# Fitting a Minibinder to a Bacterial Cytochrome c

How do you hold on to a helical surface where methionines and other greasy side chains lie among lysines and carboxylates? A binder has to cover the nonpolar part without stranding a charge. That is the problem posed by today's target, a bacterial class II cytochrome c. Every structure and binding outcome here comes from a predictive model, and none is a measurement.

Here is the target: MKRYLSLAIAGLFYAATSAQAAEPLVLQQVMKDLGKNMQIVTDGISREDWVLVEHTAHLVGEHPEAPMNEKVRIMAFMGSDMSKFKSFDGQTHEAAHEMAEAAKAKDGQKVISAFQKLQSGCLSCHQAFRPAFVEHFYGKSAN

And here is our starting minibinder, 91 residues long: QEELEAEERELRRRLREFKRNNEGDLDLFNYDFRRKKKRLKKLKAEGDPEAEAEIAQLEEEIAADEEEERELFRAVVEYFREKIREVRALQ

Folding the sequences together gives this model.
């Protein structure tokens, strides 16, 4: 009887903890908006709408920051991986600036080159960090 | 009991590592802060008197960014200390 009661309590505890850990980060909305902006860049390139590409590249490179409490949680999670995160962050911001400058100059080939660097940086960061990030912030954090 | 003690040791280890890795040069989430520091250093090395207004503006912005970065550093340290206190209270 005590073991069965303990298992039932543990199950309820897991459910409650999972519900608390499921609250979305502001970063999630930032990433959704970045994804939409990357689609707009692709459309702008196809239509040779360099004004649109330049504007959208600035939105990508100047995206909102997470609030302080969220930055704290992310940094505590990153630990020693912070230098790798900074490297990917720098690569993506630099590529976004390069893309905006290329679009201002109406240089479509340089826009495509910068877009490739930007996508590569985003992918590298996601491959390095997304599985552990999702598990920590949205998954079974009660573990 | 031993799991809680191990968790406390890991939290203390991560706190020490965080302080060591981020001692002195905080540019944690602010790409513009890093960019502004590089620009300021370049302008000062060039020594152009016509850049004096831009130098003053950058110095003011960098000082504000430094305060925000110090706030972030303190907040992360306090986050770890709070987690350590919580684990100790369960022991």
């Amino acid at each position: 009887m005590k073991r069965y009661l303990s298992l039932a309590i543990a199950g309820l505890f897991y459910a409650a903890t999972s519900a608390q850990a499921a609250e979305p980060l502001v970063l999630q909305q930032v990433m959704k908006d970045l994804g939409k902006n990357m689609q707009i860049v692709t459309d702008g390139i196809s239509r040779e709408d360099w004004v649109l590409v330049e504007h959208t590249a600035h939105l990508v490179g100047e995206h909102p920051e997470a609030p302080m409490n969220e930055k704290v949680r992310i940094m505590a999670f990153m630990g020693s991986d912070m230098s790798k995160f900074k490297s990917f962050d720098g690569q993506t911001h630099e590529a976004a600036h390069e893309m905006a400058e290329a679009a201002k100059a109406k240089d479509g080939q340089k826009v495509i080159s910068a877009f490739q660097k930007l996508q590569s940086g985003c992918l590298s960061c996601h491959q390095a960090f997304r599985p552990a990030f999702v598990e920590h912030f949205y998954g079974k954090s009660a573990n | 009991q031993e799991e809680l003690e191990a968790e406390e040791r890991e939290l203390r280890r991560r706190l020490r590592e965080f302080k060591r890795n981020n001692e002195g040069d905080l540019d944690l989430f602010n790409y513009d802060f890093r960019r502004k520091k590089k620009r300021l250093k370049k302008l000062k090395a060039e020594g152009d008197p016509e850049a004096e207004a831009e130098i003053a503006q950058l110095e003011e912005e960098i000082a504000a960014d430094e305060e925000e970065e110090r706030e972030l550093f303190r907040a992360v340290v306090e986050y770890f200390r709070e987690k350590i206190r919580e684990v100790r209270a369960l022991q």

In the starting model, the binder's third helix lays L72, V76, Y79 and F80 along the target's M68, K71, V72, M75 and A76. A binder loop carries D27, L28 and F29 toward the target's M75, F85 and K86. From the first helix, R14 hydrogen-bonds to the target's backbone, and from the second, Y31 rests on the target's G90 and H93.

Each step makes several mutations in the best design so far, which we call the baseline.

## The third helix and its neighbors

When you put E17H/Y31K/L72Y into the binder, predicted affinity falls sharply. The model cannot place this variant with confidence, so we reason from the old contacts. L72 sits against the target's M68, K71 and M75, where tyrosine may be too bulky, and Y31K trades a packing ring for a flexible charge.

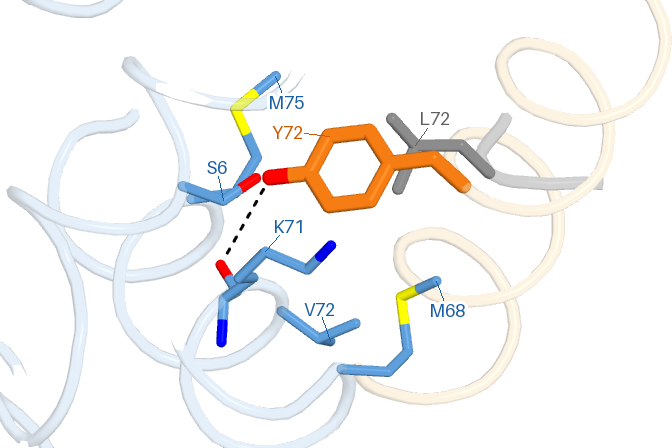
L72Y beside the target's M68, K71, V72 and M75, with the old side chain gray, the new one orange and target residues blue. Only one of the repeated predictions is pictured each time, with dashes for its possible hydrogen bonds; the discussion ignores those that don't recur across predictions.

Once L28A/A75L/F80Y is adopted, the binder is expected to bind far more loosely. L75 reaches the target's M68 and V72, and Y80 hydrogen-bonds to the backbone of its A76. But the pose shifts, A28 has no steady partner, and R14 loses its backbone hydrogen bonds. New contacts can come with losses elsewhere.

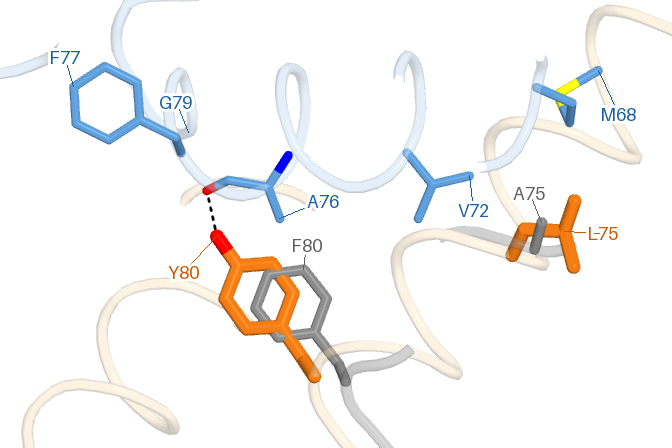
F80Y and A75L near the target's M68, V72 and A76.

Consider R14M/L28F/A75I, which greatly worsens predicted binding. No reliable pose emerges. Methionine cannot donate arginine's hydrogen bonds, and the other two mutations add bulk near the target's V72 and M75. Either change in chemistry could matter.

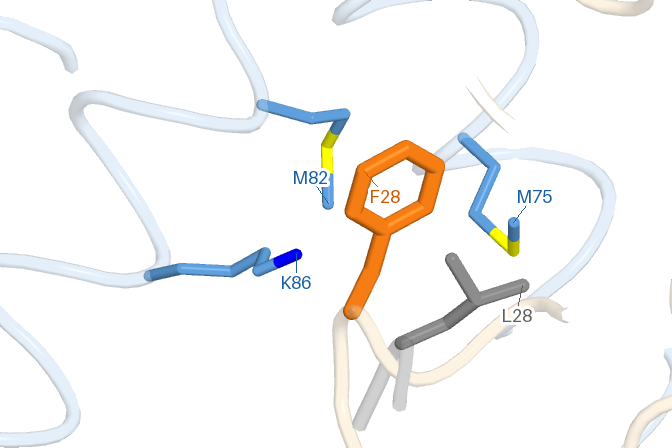
L28F with the target's M75, M82 and K86.

With R34M/L72M/V76I on the binder, predicted binding is down against the baseline. M72 picks up the target's V72 but lets go of M75, I76 keeps valine's partners, and M34 loses a faint contact. Hydrophobicity is preserved on the third helix, so shape may count too.

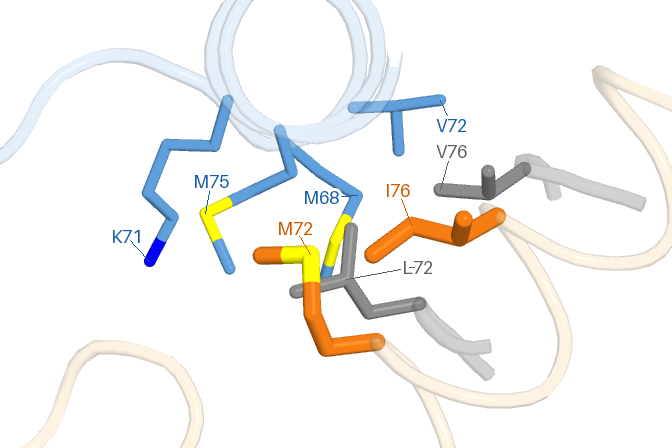
L72M and V76I against the target's M68, K71, V72 and M75.

Put in N22R/N30I/F80N, and computed affinity drops steeply. We get no trustworthy placement. N22 and N30 only graze the target, whereas F80 covers its A76, so swapping that ring for a small polar amide is a plausible cause.

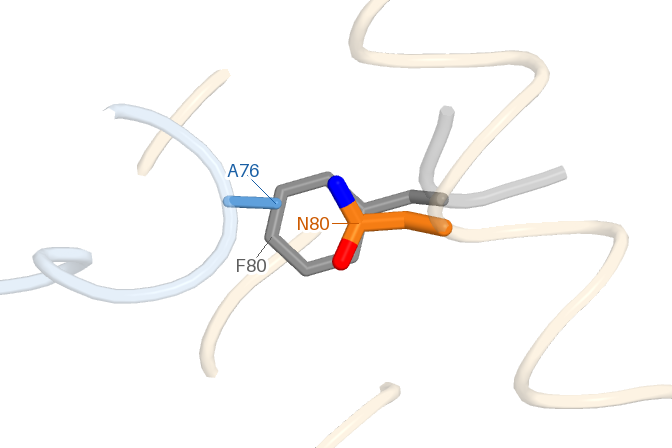
F80N beside the target's A76.

Adopt D27E/F29E/V76R, and the binder is predicted to hold far more loosely. The docking becomes uncertain. F29 normally nestles among the target's K71, I74, M75 and F85, and V76 covers its V72 and M75. Charges in these places would probably give up water for little return.

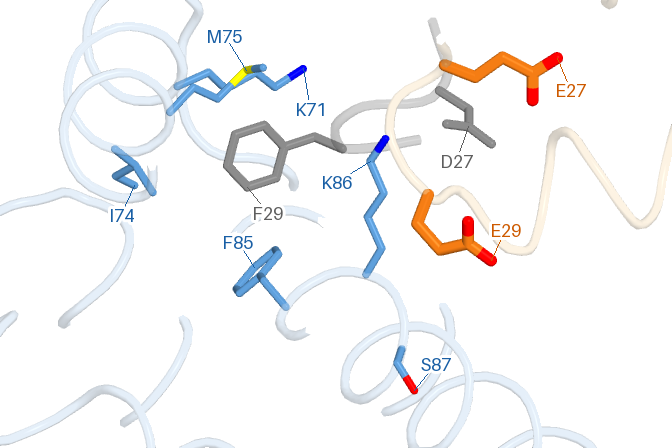
F29E and D27E, laid onto the earlier pose, near the target's K71, I74, M75, F85 and K86.

Now consider A75D/Y79R/F80Y, which makes modelled binding much worse. Y80 again hydrogen-bonds to the target's backbone. However, R79 leaves the target's A76 and lies against its R73, another positive residue, while D75 brings a carboxylate near its M68 and V72. This stretch seems poorly suited to added charge.

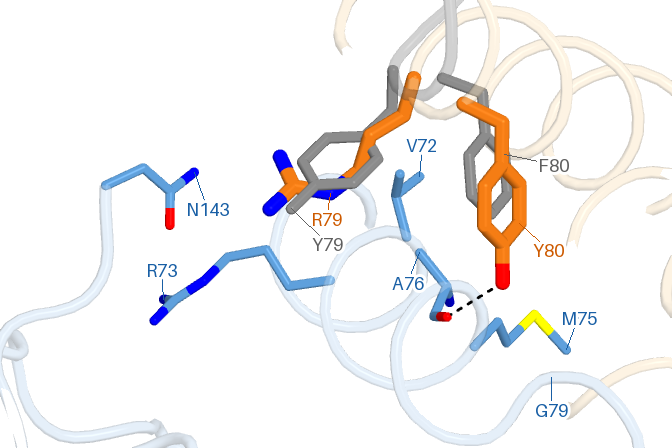
Y79R and F80Y near the target's V72, R73 and A76.

## The loop and the margins of the site

L28F/N30K/Y79N takes predicted binding below the baseline. K30 forms a salt bridge with the target's E65, but also approaches its positive K71, which may cancel the benefit. F28 still packs on the target's M75, while N79 loses its A76 and F29 slips off its F85.

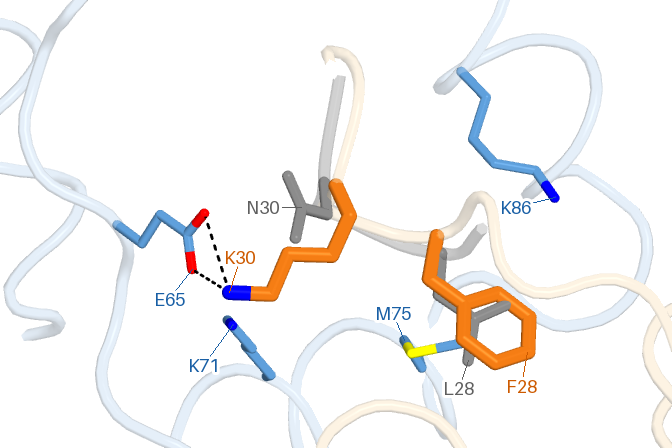
L28F and N30K with the target's E65, K71, M75 and K86.

When you introduce Q1N/G24N/A75G, predicted affinity rises. Positions 1 and 24 have no steady target contact before or after, and glycine at 75 just brushes the target's V72, as alanine does. The contacts do not explain the gain. We carry all three mutations forward as the new baseline.

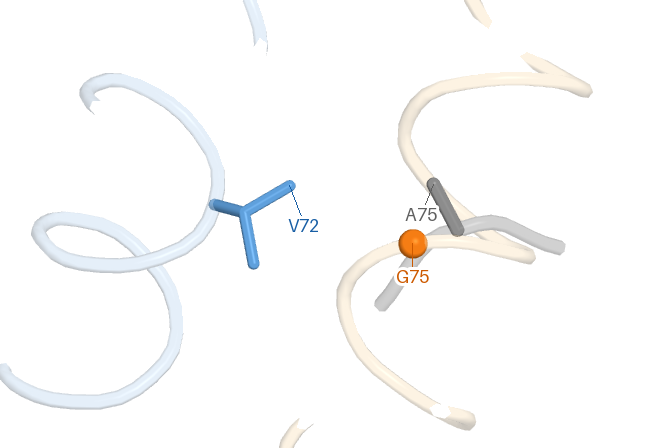
A75G beside the target's V72.

Once E17F/D25S/F80E goes in, the binder is expected to bind more loosely. F17 finds the target's M82, but S25 loses a light touch on its K86, and E80 hardly reaches its A76. Losing the ring at 80 may outweigh gaining one at 17.

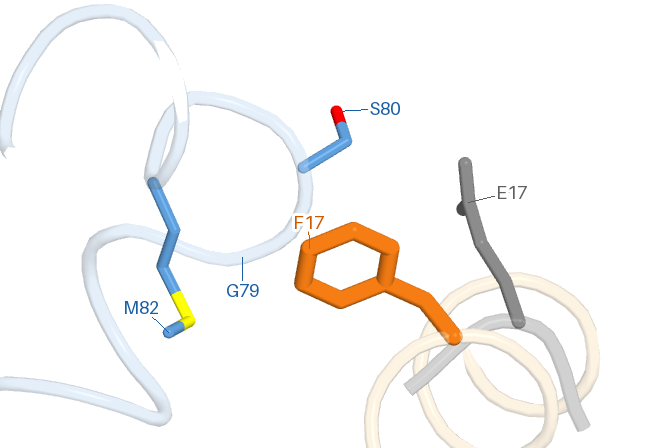
E17F near the target's G79, S80 and M82.

Take L28A/K44R/V76L, which improves predicted binding. L76 keeps the target's V72 and M75 and extends to A76. The loop's contacts change too: A28 lies against the target's K86, L26 takes up packing on its M75, and D25 settles on its M82 and S83. R44 makes no steady contact.

Perhaps a longer side chain at 76 fills the helical interface while a smaller one at 28 lets the loop settle. We cannot separate them, and L28A also appears in an earlier, much weaker prediction, so context probably matters. All three mutations join the baseline.

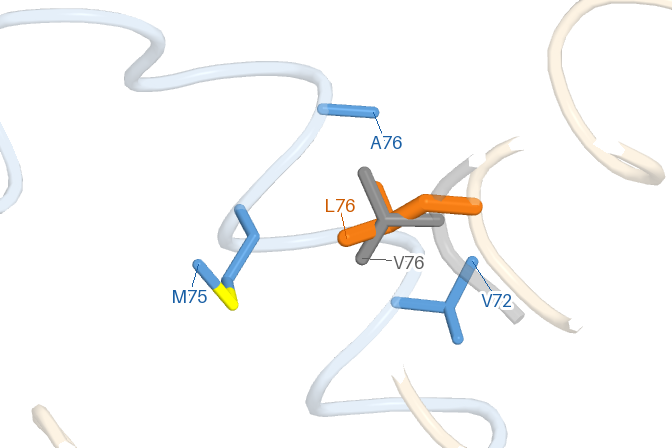
V76L against the target's V72, M75 and A76.

## Around the target's F85, K86 and M68

With D27E/F29Y/Y79F on the binder, computed binding is far down. These look conservative, and F79 does keep tyrosine's partners. Yet the pose shifts, Y29 leaves the hydrophobic pocket for the target's S83 and K86, and both E27 and D25 lack the baseline's salt bridges to that lysine. The pocket may reject a hydroxyl, or the longer acid may disturb the loop.

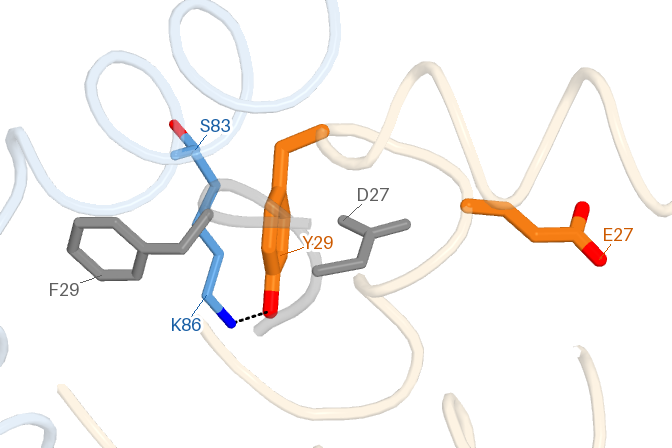
F29Y and D27E near the target's S83 and K86, with the old binder laid onto the new pose.

Put R14L/Y31F/R34Q into the binder, and predicted affinity falls a long way. F31 still covers the target's G90, H93 and E94, which points us toward the arginines. L14 cannot hydrogen-bond to the backbone of the target's A76. Q34 loses both the packing on its K86 and the salt bridge to its D89 that R34 makes in this baseline.

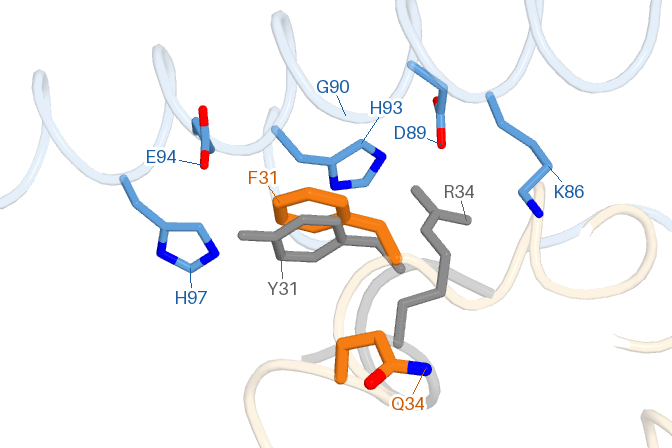
Y31F and R34Q near the target's K86, D89, G90, H93 and E94.

Once we adopt R34N/E68W/Y79I, the modelled binder holds much more loosely. There is no dependable pose to inspect. Baseline E68 sits near the target's negative E65, but it also packs on M68 and pairs with K71. Tryptophan removes the attraction along with the repulsion, while N34 gives up the charge that pairs with the target's D89.

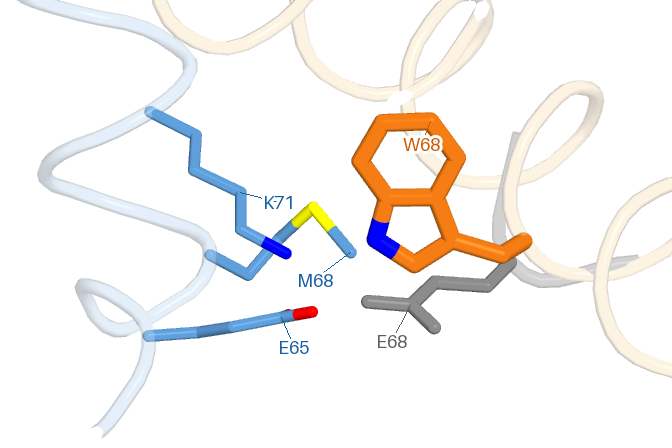
E68W, laid onto the earlier pose, with the target's E65, M68 and K71.

Consider F29L/E68D/L72K, which severely worsens predicted binding. Again the model finds no convincing arrangement. Leucine offers the pocket less surface than phenylalanine, aspartate shortens the reach toward the target's K71, and K72 would put a positive charge beside that same lysine.

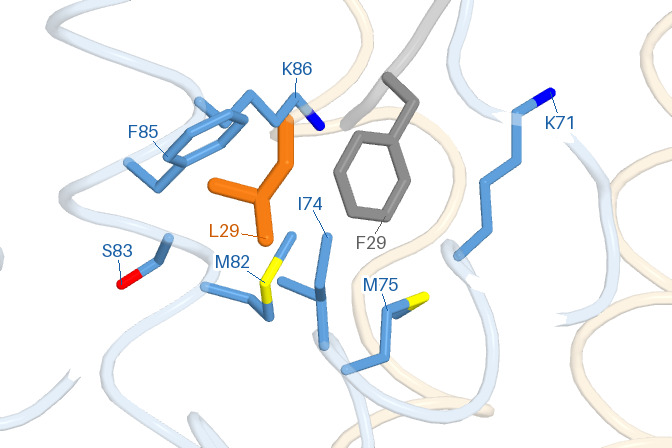
F29L, laid onto the earlier pose, among the target's K71, I74, M75, M82 and F85.

## The loop and its flanking helices

For A28V/E52A/L76V, predicted binding is down against the baseline. V28 adds packing on the target's M82 and F85, V76 keeps leucine's partners, and position 52 stays out of the interface. But D25 comes away from the target's M82 and S83, so the larger residue at 28 may be competing with its neighbor.

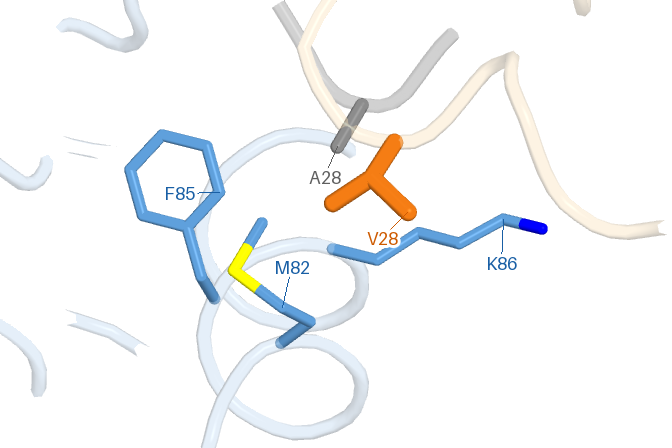
A28V against the target's M82, F85 and K86.

When you make R14V/A28N/R34E, computed affinity drops heavily. None of the new side chains holds a steady contact. The pose moves, D27 loses its salt bridge, and F29 parts from the target's I74 and M82. Reversing the charge at 34, near the target's D89, is one likely contributor.

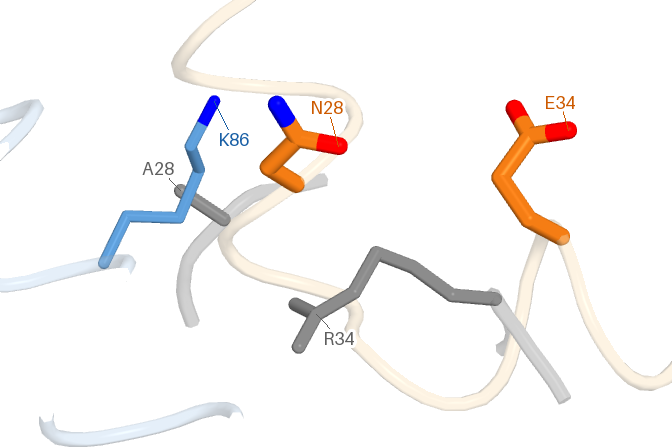
A28N and R34E near the target's K86, with the old binder laid onto the new pose.

With R14K/F29M/L76V adopted, the binder is predicted to bind more loosely. K14 keeps the charge but loses the backbone hydrogen bond, suggesting that arginine's reach and shape matter. M29 retains most of the pocket but misses the target's M82, and V76 no longer reaches its A76. D25 also loses its packing on the target's M82 and S83, as in the other L76V variant, so position 76 may influence how the loop sits.

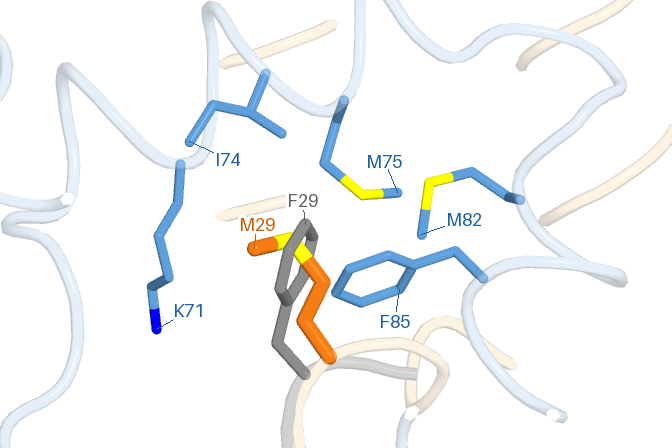
F29M among the target's K71, I74, M75, M82 and F85.

Take Y31N/R34F/L72Q, which leaves predicted binding much worse. N31 keeps only the target's H93. F34 packs on its K86 but cannot pair with D89, and polar Q72 loses its K71 and V72. The salt bridge from D25 goes as well, so the losses are spread across the interface.

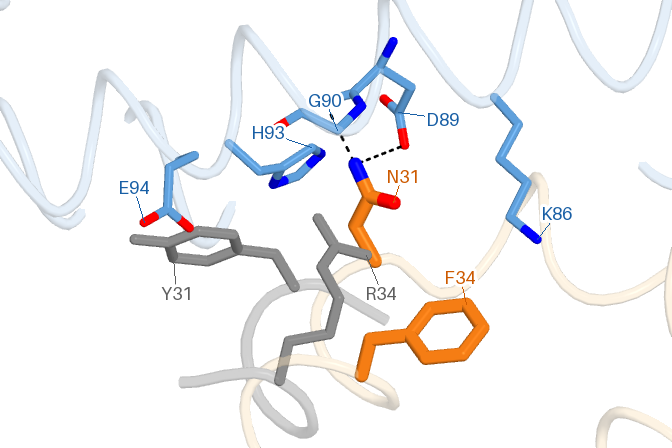
Y31N and R34F near the target's K86, D89, G90, H93 and E94.

## What this target wants

The best design combines Q1N/G24N/A75G with L28A/K44R/V76L. It is predicted to bind far better than the start, with a confidently modelled interface.

Here is its sequence: NEELEAEERELRRRLREFKRNNENDLDAFNYDFRRKKKRLKKLRAEGDPEAEAEIAQLEEEIAADEEEERELFRGLVEYFREKIREVRALQ

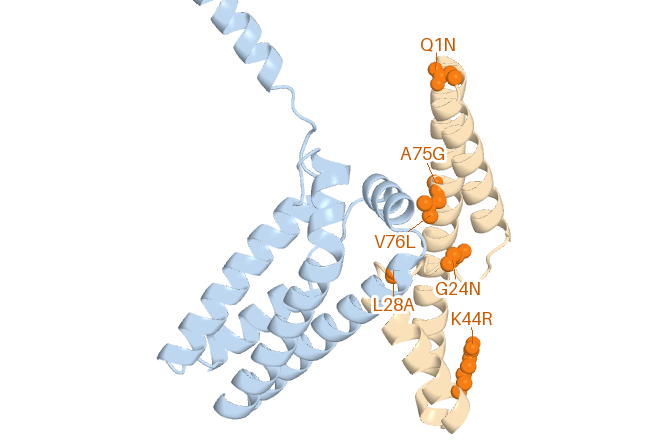
The final complex, with the target pale blue, the binder pale orange and side chains that differ from the start as orange spheres.

Because the mutations come in groups, these preferences are inferences. The predictions favor a hydrophobic core: binder F29 among the target's K71, I74, M75, M82 and F85, with L72 and L76 along the strip from its M68 to A76. They favor rings at binder positions 79 and 80 over the end of that strip and at 31 over the target's G90, H93 and E94. Small residues at binder positions 28 and 75 go with the best result.

Around that core, they favor well-placed polar partners. On the binder, D25 and D27 pair with the target's K86, R34 with its D89 and E68 with its K71, while R14 reaches the backbone of its A76.

What the predictions disfavor is charge or added polarity in the core, extra bulk at binder position 75, and replacing the arginine at 14 or 34. Above all, they favor keeping the loop and helices seated together, since a new contact often comes with the loss of others.